Client: The target is small ribosomal subunit protein uS15: MSLEKDKSTVINNYKLHESDTGSADVQIALLTDRINQLIEHLKLHKQDHHSRRGLLKLVGRRRRLLAYLSKKDNARFRAVSERLGLRIKA

The starting nanobody, numbered sequentially like the target, is: QVQLVESGGGLVQAGGSLRLSCAASGLTFSKNVMGWFRQAPGKEREFVAAIIRSGFTVYADSVKGRFTISRDNSKNTQYLQMNSLKPEDTAVYYCAAGHFNEDNPGDFSGYWGQGTQVTVSS

The predicted pose of the binder on its target:
């Protein structure tokens, strides 16, 4: 096996279906993970305005997905919010 | 330098179980989202399961209640326990490690293994 294999594992992008409510809770979980990572990063790097702008984008996107899920499948909305520890009024 | 190696695939009868493993080198699982995707012949690759850095797990609806993802950070390995297998679970299963794209959070990007075949006979 050569170094060629390592380069052939180049980043592949996979899109989740936005119209699928199961996809919405997966995206909310992934967004929450990245949001928490950025919050911890910014505690150590308070002047990293690029990452701060990224954090605000992700928070906004998560809020929109939560609103979507709340309307389409309220039971799933409550379940994902509880499992992730998000304080959301139903 | 990043390498993900899947194992544990094979042939099993419907209703049976398999446990897939994915060992990694060149990256630390606790700093990445880990997951499994699958691709059946003639179909697009689809999401199966993920475990995020906090340990929270998510599953595709088609596998909820039957599959369980887990990880062992001391061994830098993740696992997919597949129970109550059905013929429609037949696919090449890919281990993945990475993060989602900040500009398109539905995009999952990162590193992939070469895949392991799972065949469920009826």
């Amino acid at each position: 096996m050569s170094l060629e294999k390592d380069k052939s594992t180049v980043i592949n992008n996979y899109k989740l279906h936005e119209s699928d409510t199961g996809s919405a809770d997966v995206q909310i979980a992934l967004l929450t993970d990245r949001i928490n990572q950025l919050i911890e990063h910014l505690k150590l790097h308070k002047q990293d305005h690029h990452s701060r702008r990224g954090l605000l984008k992700l928070v906004g996107r998560r809020r929109r997905l939560l609103a979507y899920l709340s309307k389409k499948d309220n039971a799933r909305f409550r379940a994902v919010s509880e499992r992730l520890g998000l304080r959301i009024k139903a | 330098q990043v390498q993900l190696v899947e194992s544990g695939g094979g042939l099993v009868q419907a209703g049976g179980s398999l446990r897939l493993s994915c060992a990694a080198s060149g990256l630390t699982f606790s700093k990445n989202v880990m997951g499994w995707f699958r691709q059946a012949p003639g179909k697009e690759r689809e999401f199966v399961a993920a475990i995020i850095r906090s340990g929270f797990t998510v599953y595709a609806d088609s596998v909820k209640g039957r599959f369980t993802i887990s990880r062992d950070n001391s061994k830098n390995t993740q696992y997919l326990q597949m129970n109550s297998l059905k013929p429609e679970d037949t696919a090449v299963y890919y281990c993945a490690a990475g993060h989602f794209n900040e500009d398109n959070p539905g995009d999952f990007s990162g590193y992939w293994g070469q895949g392991t075949q799972v065949t469920v006979s009826s």

Consultant: Every structure and binding outcome here is predicted rather than measured.

Client: I'm tempted to drop S54G/P105Y/D107N from the panel. Would that mean missing a better binder?

Consultant: No, drop it; predicted binding declines. In the starting nanobody, CDR3's P105 rests against target L31 and R61, D107 lies against target K15, and CDR2's S54 grazes target D33. The variant cannot be placed reliably on the target, so no new contacts explain the decline.

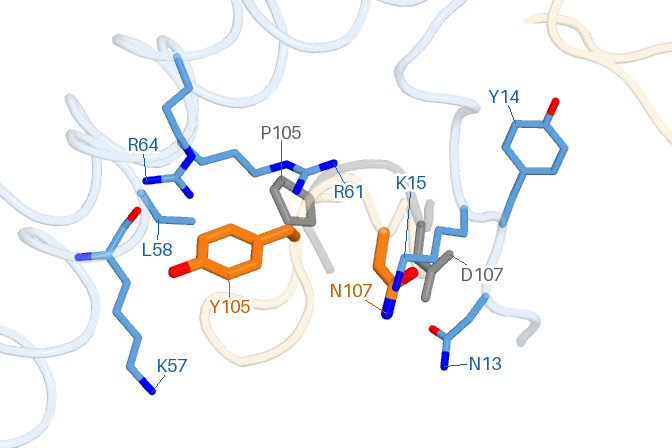
P105Y/D107N near target K15, L58 and R61, with old side chains gray, new ones orange and target residues blue. Throughout, dashed lines are the polar contacts of just the one model drawn; the text counts only contacts that most of the models share.

Client: Does V33L/I52L/F56V weaken or strengthen association with the target?

Consultant: It strengthens the predicted association and becomes the parent sequence. In CDR1, the longer L33 keeps target L30 and also reaches target D33. In CDR2, L52 trades target L30 for A29 while holding D33, and the smaller V56 only brushes target R83 and L84, where F56 was nestled. The leucines may fit this helix better, but no edit can be credited separately.

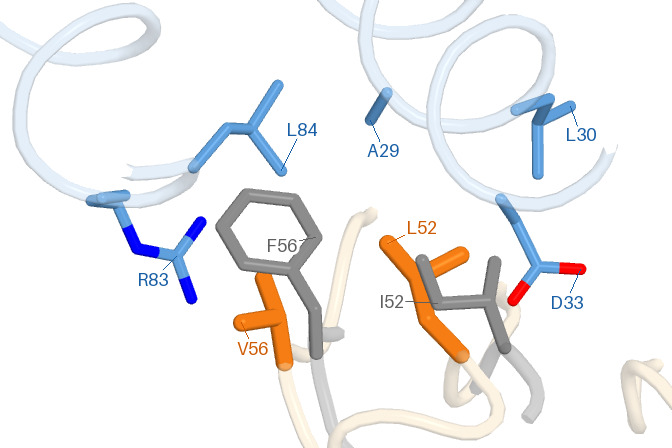
I52L/F56V with target A29, L30, D33, R83 and L84.

Client: Is it true that L33I/E102P would leave binding unaffected?

Consultant: No, binding is expected to drop. The binder shifts, and I33 keeps target D33 but loses L30. In CDR3, P102 still meets target R34 and L58, but gives up the glutamate's salt bridge to R34 and its contacts with target L38 and G54. Either edit could be responsible.

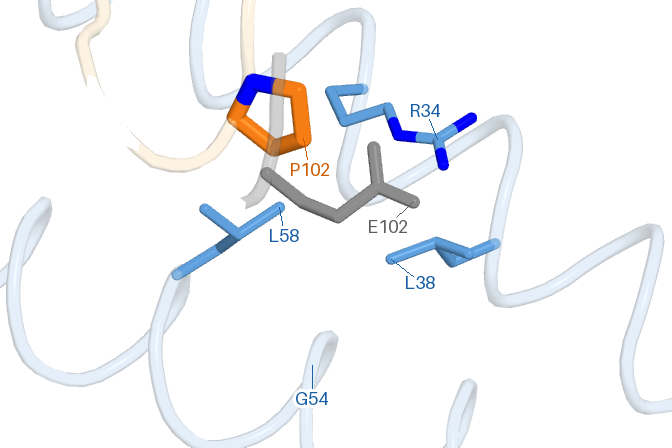
E102P with target R34, L38, G54 and L58.

Client: Is L52F/R53P favourable or unfavourable for binding?

Consultant: Strongly unfavourable in the prediction, with no dependable bound structure. In the parent sequence, L52 fits against target A29 and D33. Its neighbour R53 forms a salt bridge and a backbone hydrogen bond with D33, and hydrogen-bonds to target Q37. Proline removes that charge and constrains the backbone, while phenylalanine may crowd the helix.

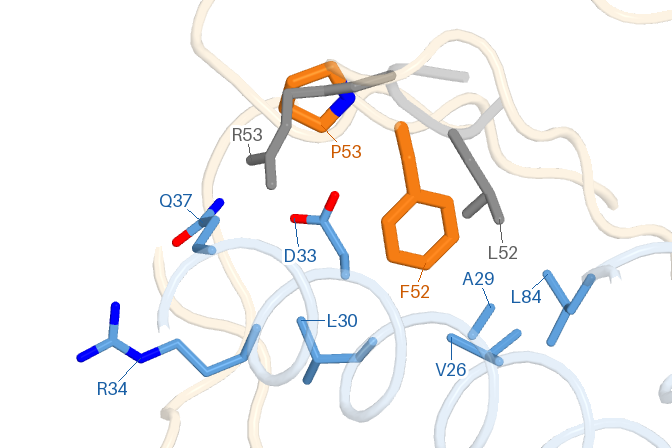
L52F/R53P with target A29, D33 and Q37.

Client: Would I miss a better binder by leaving out L52W/H99Q/S109Y?

Consultant: No, computed binding falls sharply, and no convincing complex emerges. Besides L52, this replaces two CDR3 residues: H99, which leans on target R34, and S109, which skims target N13. A large ring at binder position 52 is again a suspect, though this trial does not isolate it.

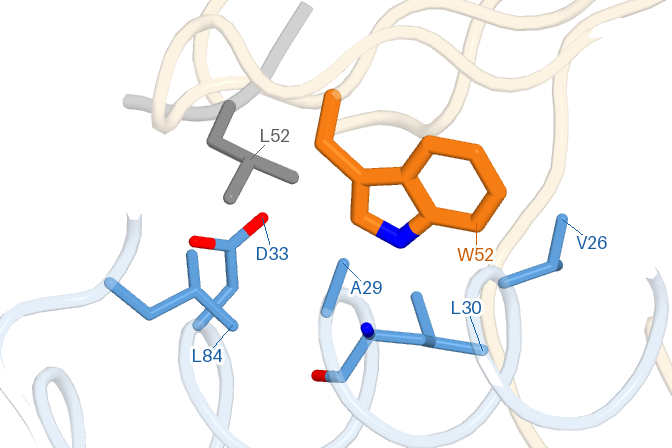
L52W with target V26, A29, L30, D33 and L84.

Client: Does R53Y/D107W make the association weaker or stronger?

Consultant: Weaker, as modelled. Y53 retains the backbone hydrogen bond to target D33 and lies against Q37, but the salt bridge and the hydrogen bond to Q37 disappear. In CDR3, W107 adds target Y14 to its contacts with N13 and K15. That broader contact apparently cannot make up for the arginine's polar interactions.

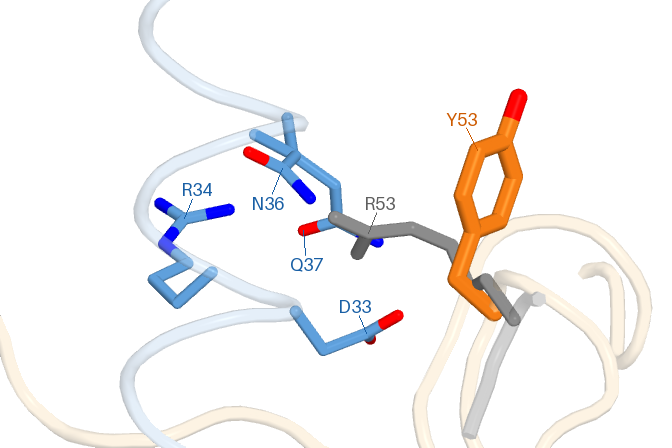
R53Y with target D33, R34, N36 and Q37.

Client: Would H99Q/P105E/Y111H leave binding unaffected?

Consultant: Yes, predicted binding is essentially unaffected, so the parent sequence stays. Within CDR3, Q99 adds a hydrogen bond to target R34, E105 exchanges contact with target L58 for a backbone hydrogen bond to R61, and H111 sits against target T9 as the tyrosine does. Binder L33 loses target D33. New hydrogen bonds may gain little because they replace bonds to water.

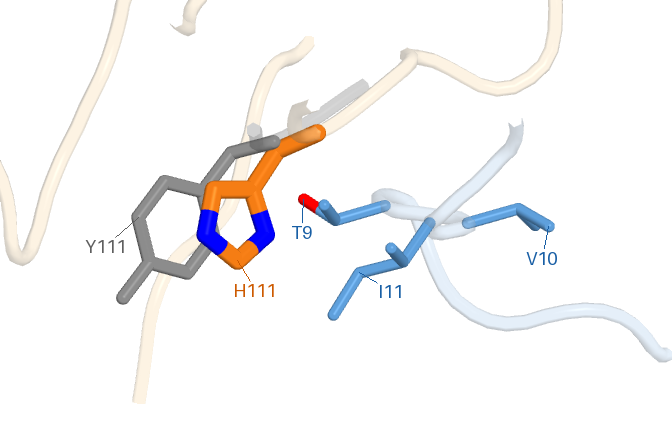
Y111H with target T9, V10 and I11.

Client: Tell me whether R53Q is favourable or unfavourable.

Consultant: Unfavourable for predicted binding. Glutamine preserves the hydrogen bond to target Q37 and the backbone bond to D33, but loses the salt bridge and close fit with D33. Binder F100 also loses its backbone hydrogen bond to target R34. As a lone edit, this suggests that a long, positive side chain matters beside the target's aspartate.

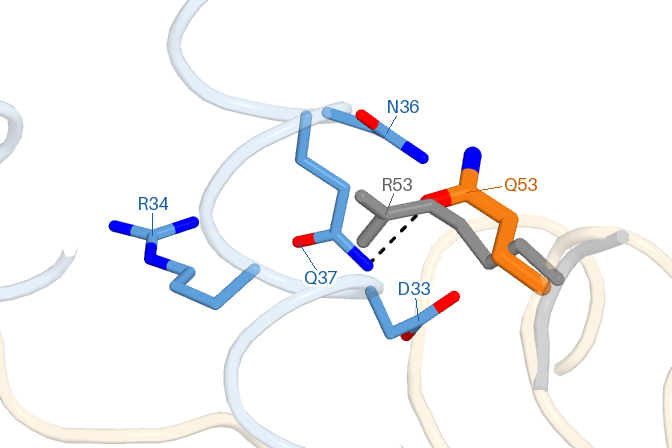
R53Q with target D33, R34, N36 and Q37.

Client: Suppose I drop H99F/D103R. Would I miss a better binder?

Consultant: Yes, keep it; it is predicted to bind better and becomes the parent sequence. The contacts don't readily explain why. H99 lies against target R34 and D103 grazes target H50 and K57, yet neither CDR3 replacement touches the target consistently. The binder repositions, bringing framework V58 against target V26, while F100 loses target L16 and its backbone bond to R34. An indirect effect on loop shape is possible.

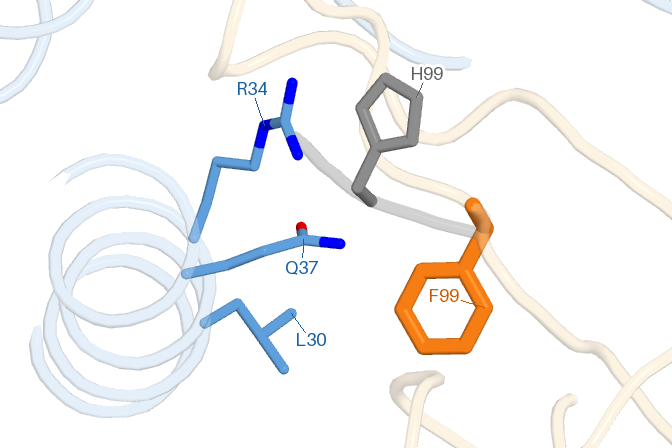
H99F with target L30, R34 and Q37.

Client: Does L33I/R53M weaken or strengthen the association?

Consultant: It greatly weakens the modelled association. The binder moves, with I33 still meeting target L30. M53 merely rests against target Q37, losing the hydrogen bond there and all its interactions with D33. Methionine is long but uncharged, which fits a need for arginine, although L33I may contribute.

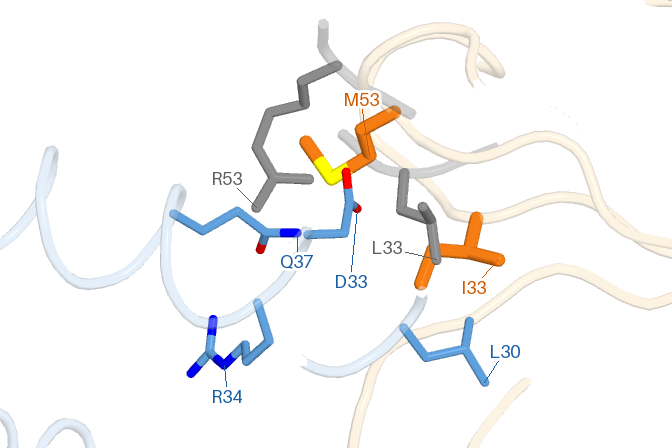
L33I/R53M with target L30, D33, R34 and Q37.

Client: Is it true that L52I/F99H/S109T would make no difference?

Consultant: No, predicted binding drops steeply. In a shifted complex, I52 holds target D33 but loses A29. H99, like F99, has no persistent partner, and T109 loses the serine's faint contact with target K5. Isoleucine branches closer to the backbone than leucine and may fit less well, but the blame cannot be assigned to it alone.

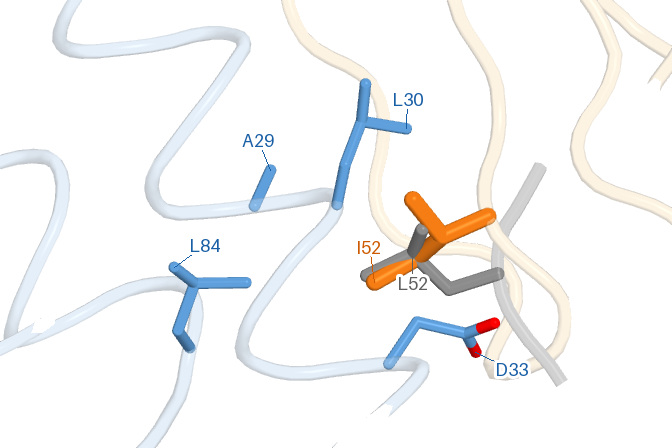
L52I with target A29, L30, D33 and L84.

Client: Would you call L52G favourable or unfavourable?

Consultant: Highly unfavourable, by the prediction. Glycine removes the side chain that sits against target A29 and D33, and no trustworthy bound arrangement remains. This isolates binder position 52: leucine probably supplies needed packing, and glycine may also loosen CDR2.

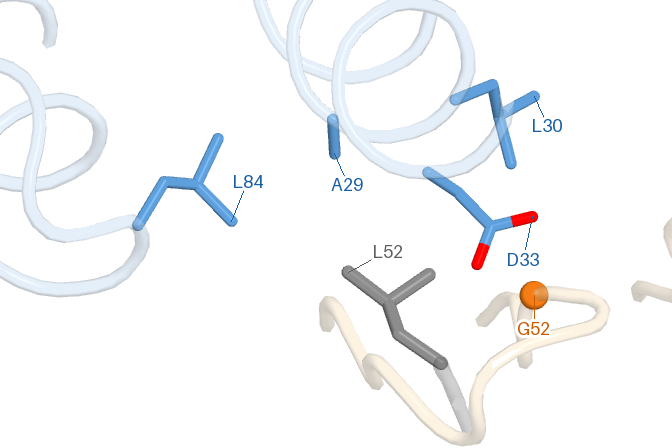
L52G with target A29, L30, D33 and L84.

Client: If I cut E102P from the panel, am I missing a better binder?

Consultant: No, it is expected to bind about the same. The salt bridge to target R34 goes, P102 finds no lasting contact, and the binder resettles with framework W112 against target V10. That bridge seems dispensable here. This casts some suspicion on L33I in the earlier L33I/E102P trial, though the parent sequence differs.

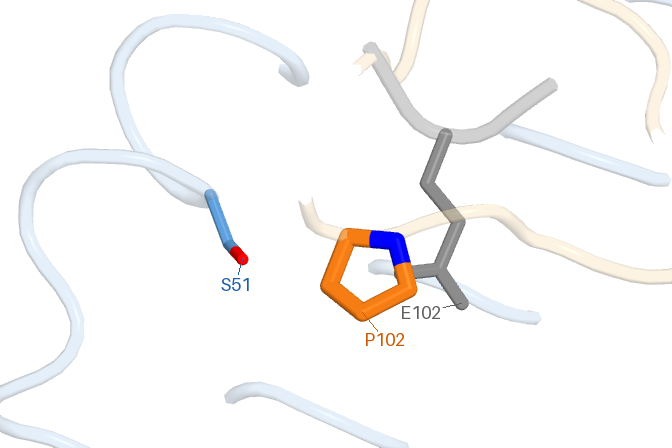
E102P near target S51, with the old binder laid onto the new pose.

Client: Does F100P/N104D strengthen the association or weaken it?

Consultant: Neither, as computed. In CDR3, F100 lies against target L30 and R34, whereas P100 only skims R34. D104 brushes target H50, where N104 has no regular partner. The binder shifts and its V58 leaves target V26. The contacts don't show what compensates, but the ring appears nonessential.

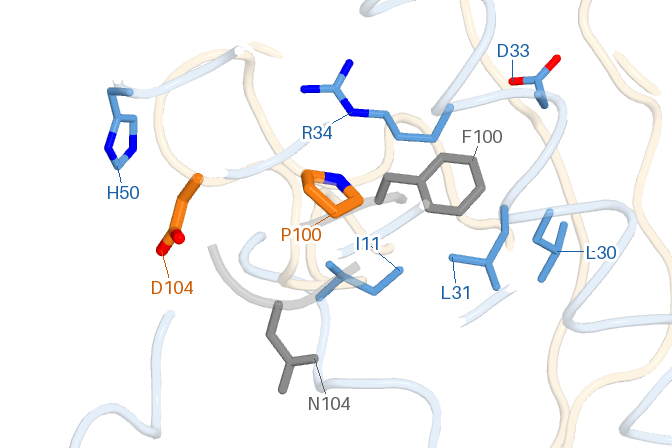
F100P/N104D with target L30, R34 and H50.

Client: Would binding be unaffected by F100W?

Consultant: Yes, predicted binding is about level, and the parent sequence stays. The larger ring leaves target L30 and R34 for Q37, L38 and H41. As the binder moves, framework F47 gains a backbone hydrogen bond with target D20 and contact with T21. Several arrangements seem to serve similarly well.

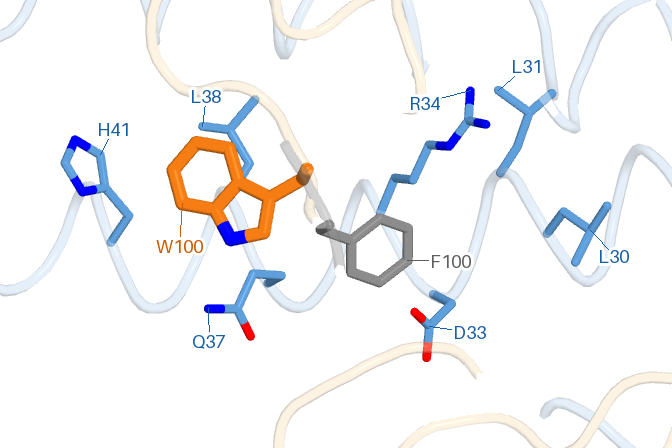
F100W with target L30, R34, Q37, L38 and H41.

Client: Is S109F favourable or unfavourable for binding?

Consultant: Favourable in the prediction, and it is carried forward. Where serine only grazes target K5, F109 settles against target L30 and makes a backbone hydrogen bond to N13. The binder shifts: F108 gains a backbone hydrogen bond to target R34, and R53 trades its hydrogen bond with target Q37 for a salt bridge with E40. Covering the hydrophobic L30 with a ring plausibly helps, as may the rearrangement.

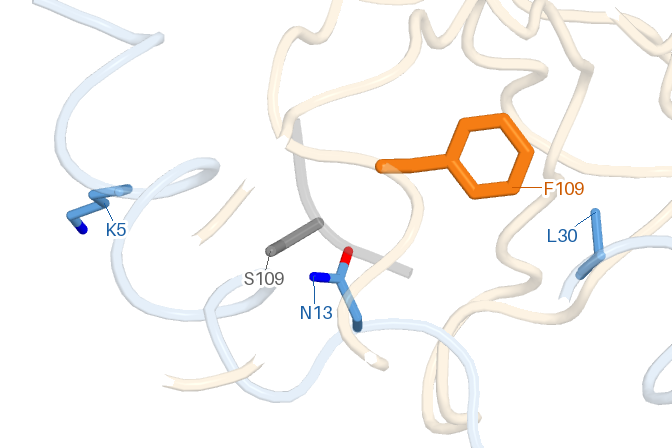
S109F with target K5, N13 and L30.

Client: Which design comes out best overall?

Consultant: The one carrying V33L/I52L/F56V/H99F/D103R/S109F. It is predicted to bind far better than the start, with a confidently modelled interface: QVQLVESGGGLVQAGGSLRLSCAASGLTFSKNLMGWFRQAPGKEREFVAAILRSGVTVYADSVKGRFTISRDNSKNTQYLQMNSLKPEDTAVYYCAAGFFNERNPGDFFGYWGQGTQVTVSS

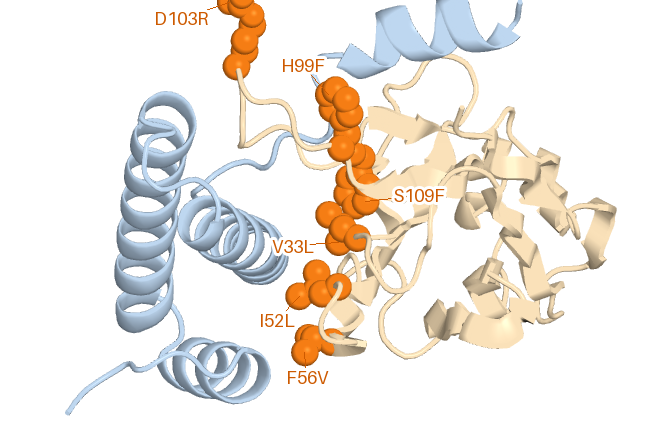
The whole final complex, with the target pale blue, the binder pale orange and side chains that differ from the start as orange spheres.

Client: So what does this target want from a binder?

Consultant: The predictions favour hydrophobic side chains against target A29 and L30, with a positive charge beside target D33 and E40. The clearest cases are in CDR2: leucine at binder position 52 and arginine at 53. Phenylalanine at 109 helps cover target L30, alongside binder L33 and F108, though L33 is never tested alone.

CDR3 also holds target R34 through backbone hydrogen bonds from F99, P105, D107 and F108. In the framework, F47 and V58 meet target V26 and A29, while D61 and K64 form salt bridges with target R76 and D25, respectively; no trial edits those framework positions. Binder positions 100 and 102 look tolerant, at least before S109F is added.

The predictions argue against removing the charge at binder position 53 or the side chain at 52. On weaker evidence from combined edits, they also favour leucine over aromatic rings at 52, and over isoleucine at both 33 and 52.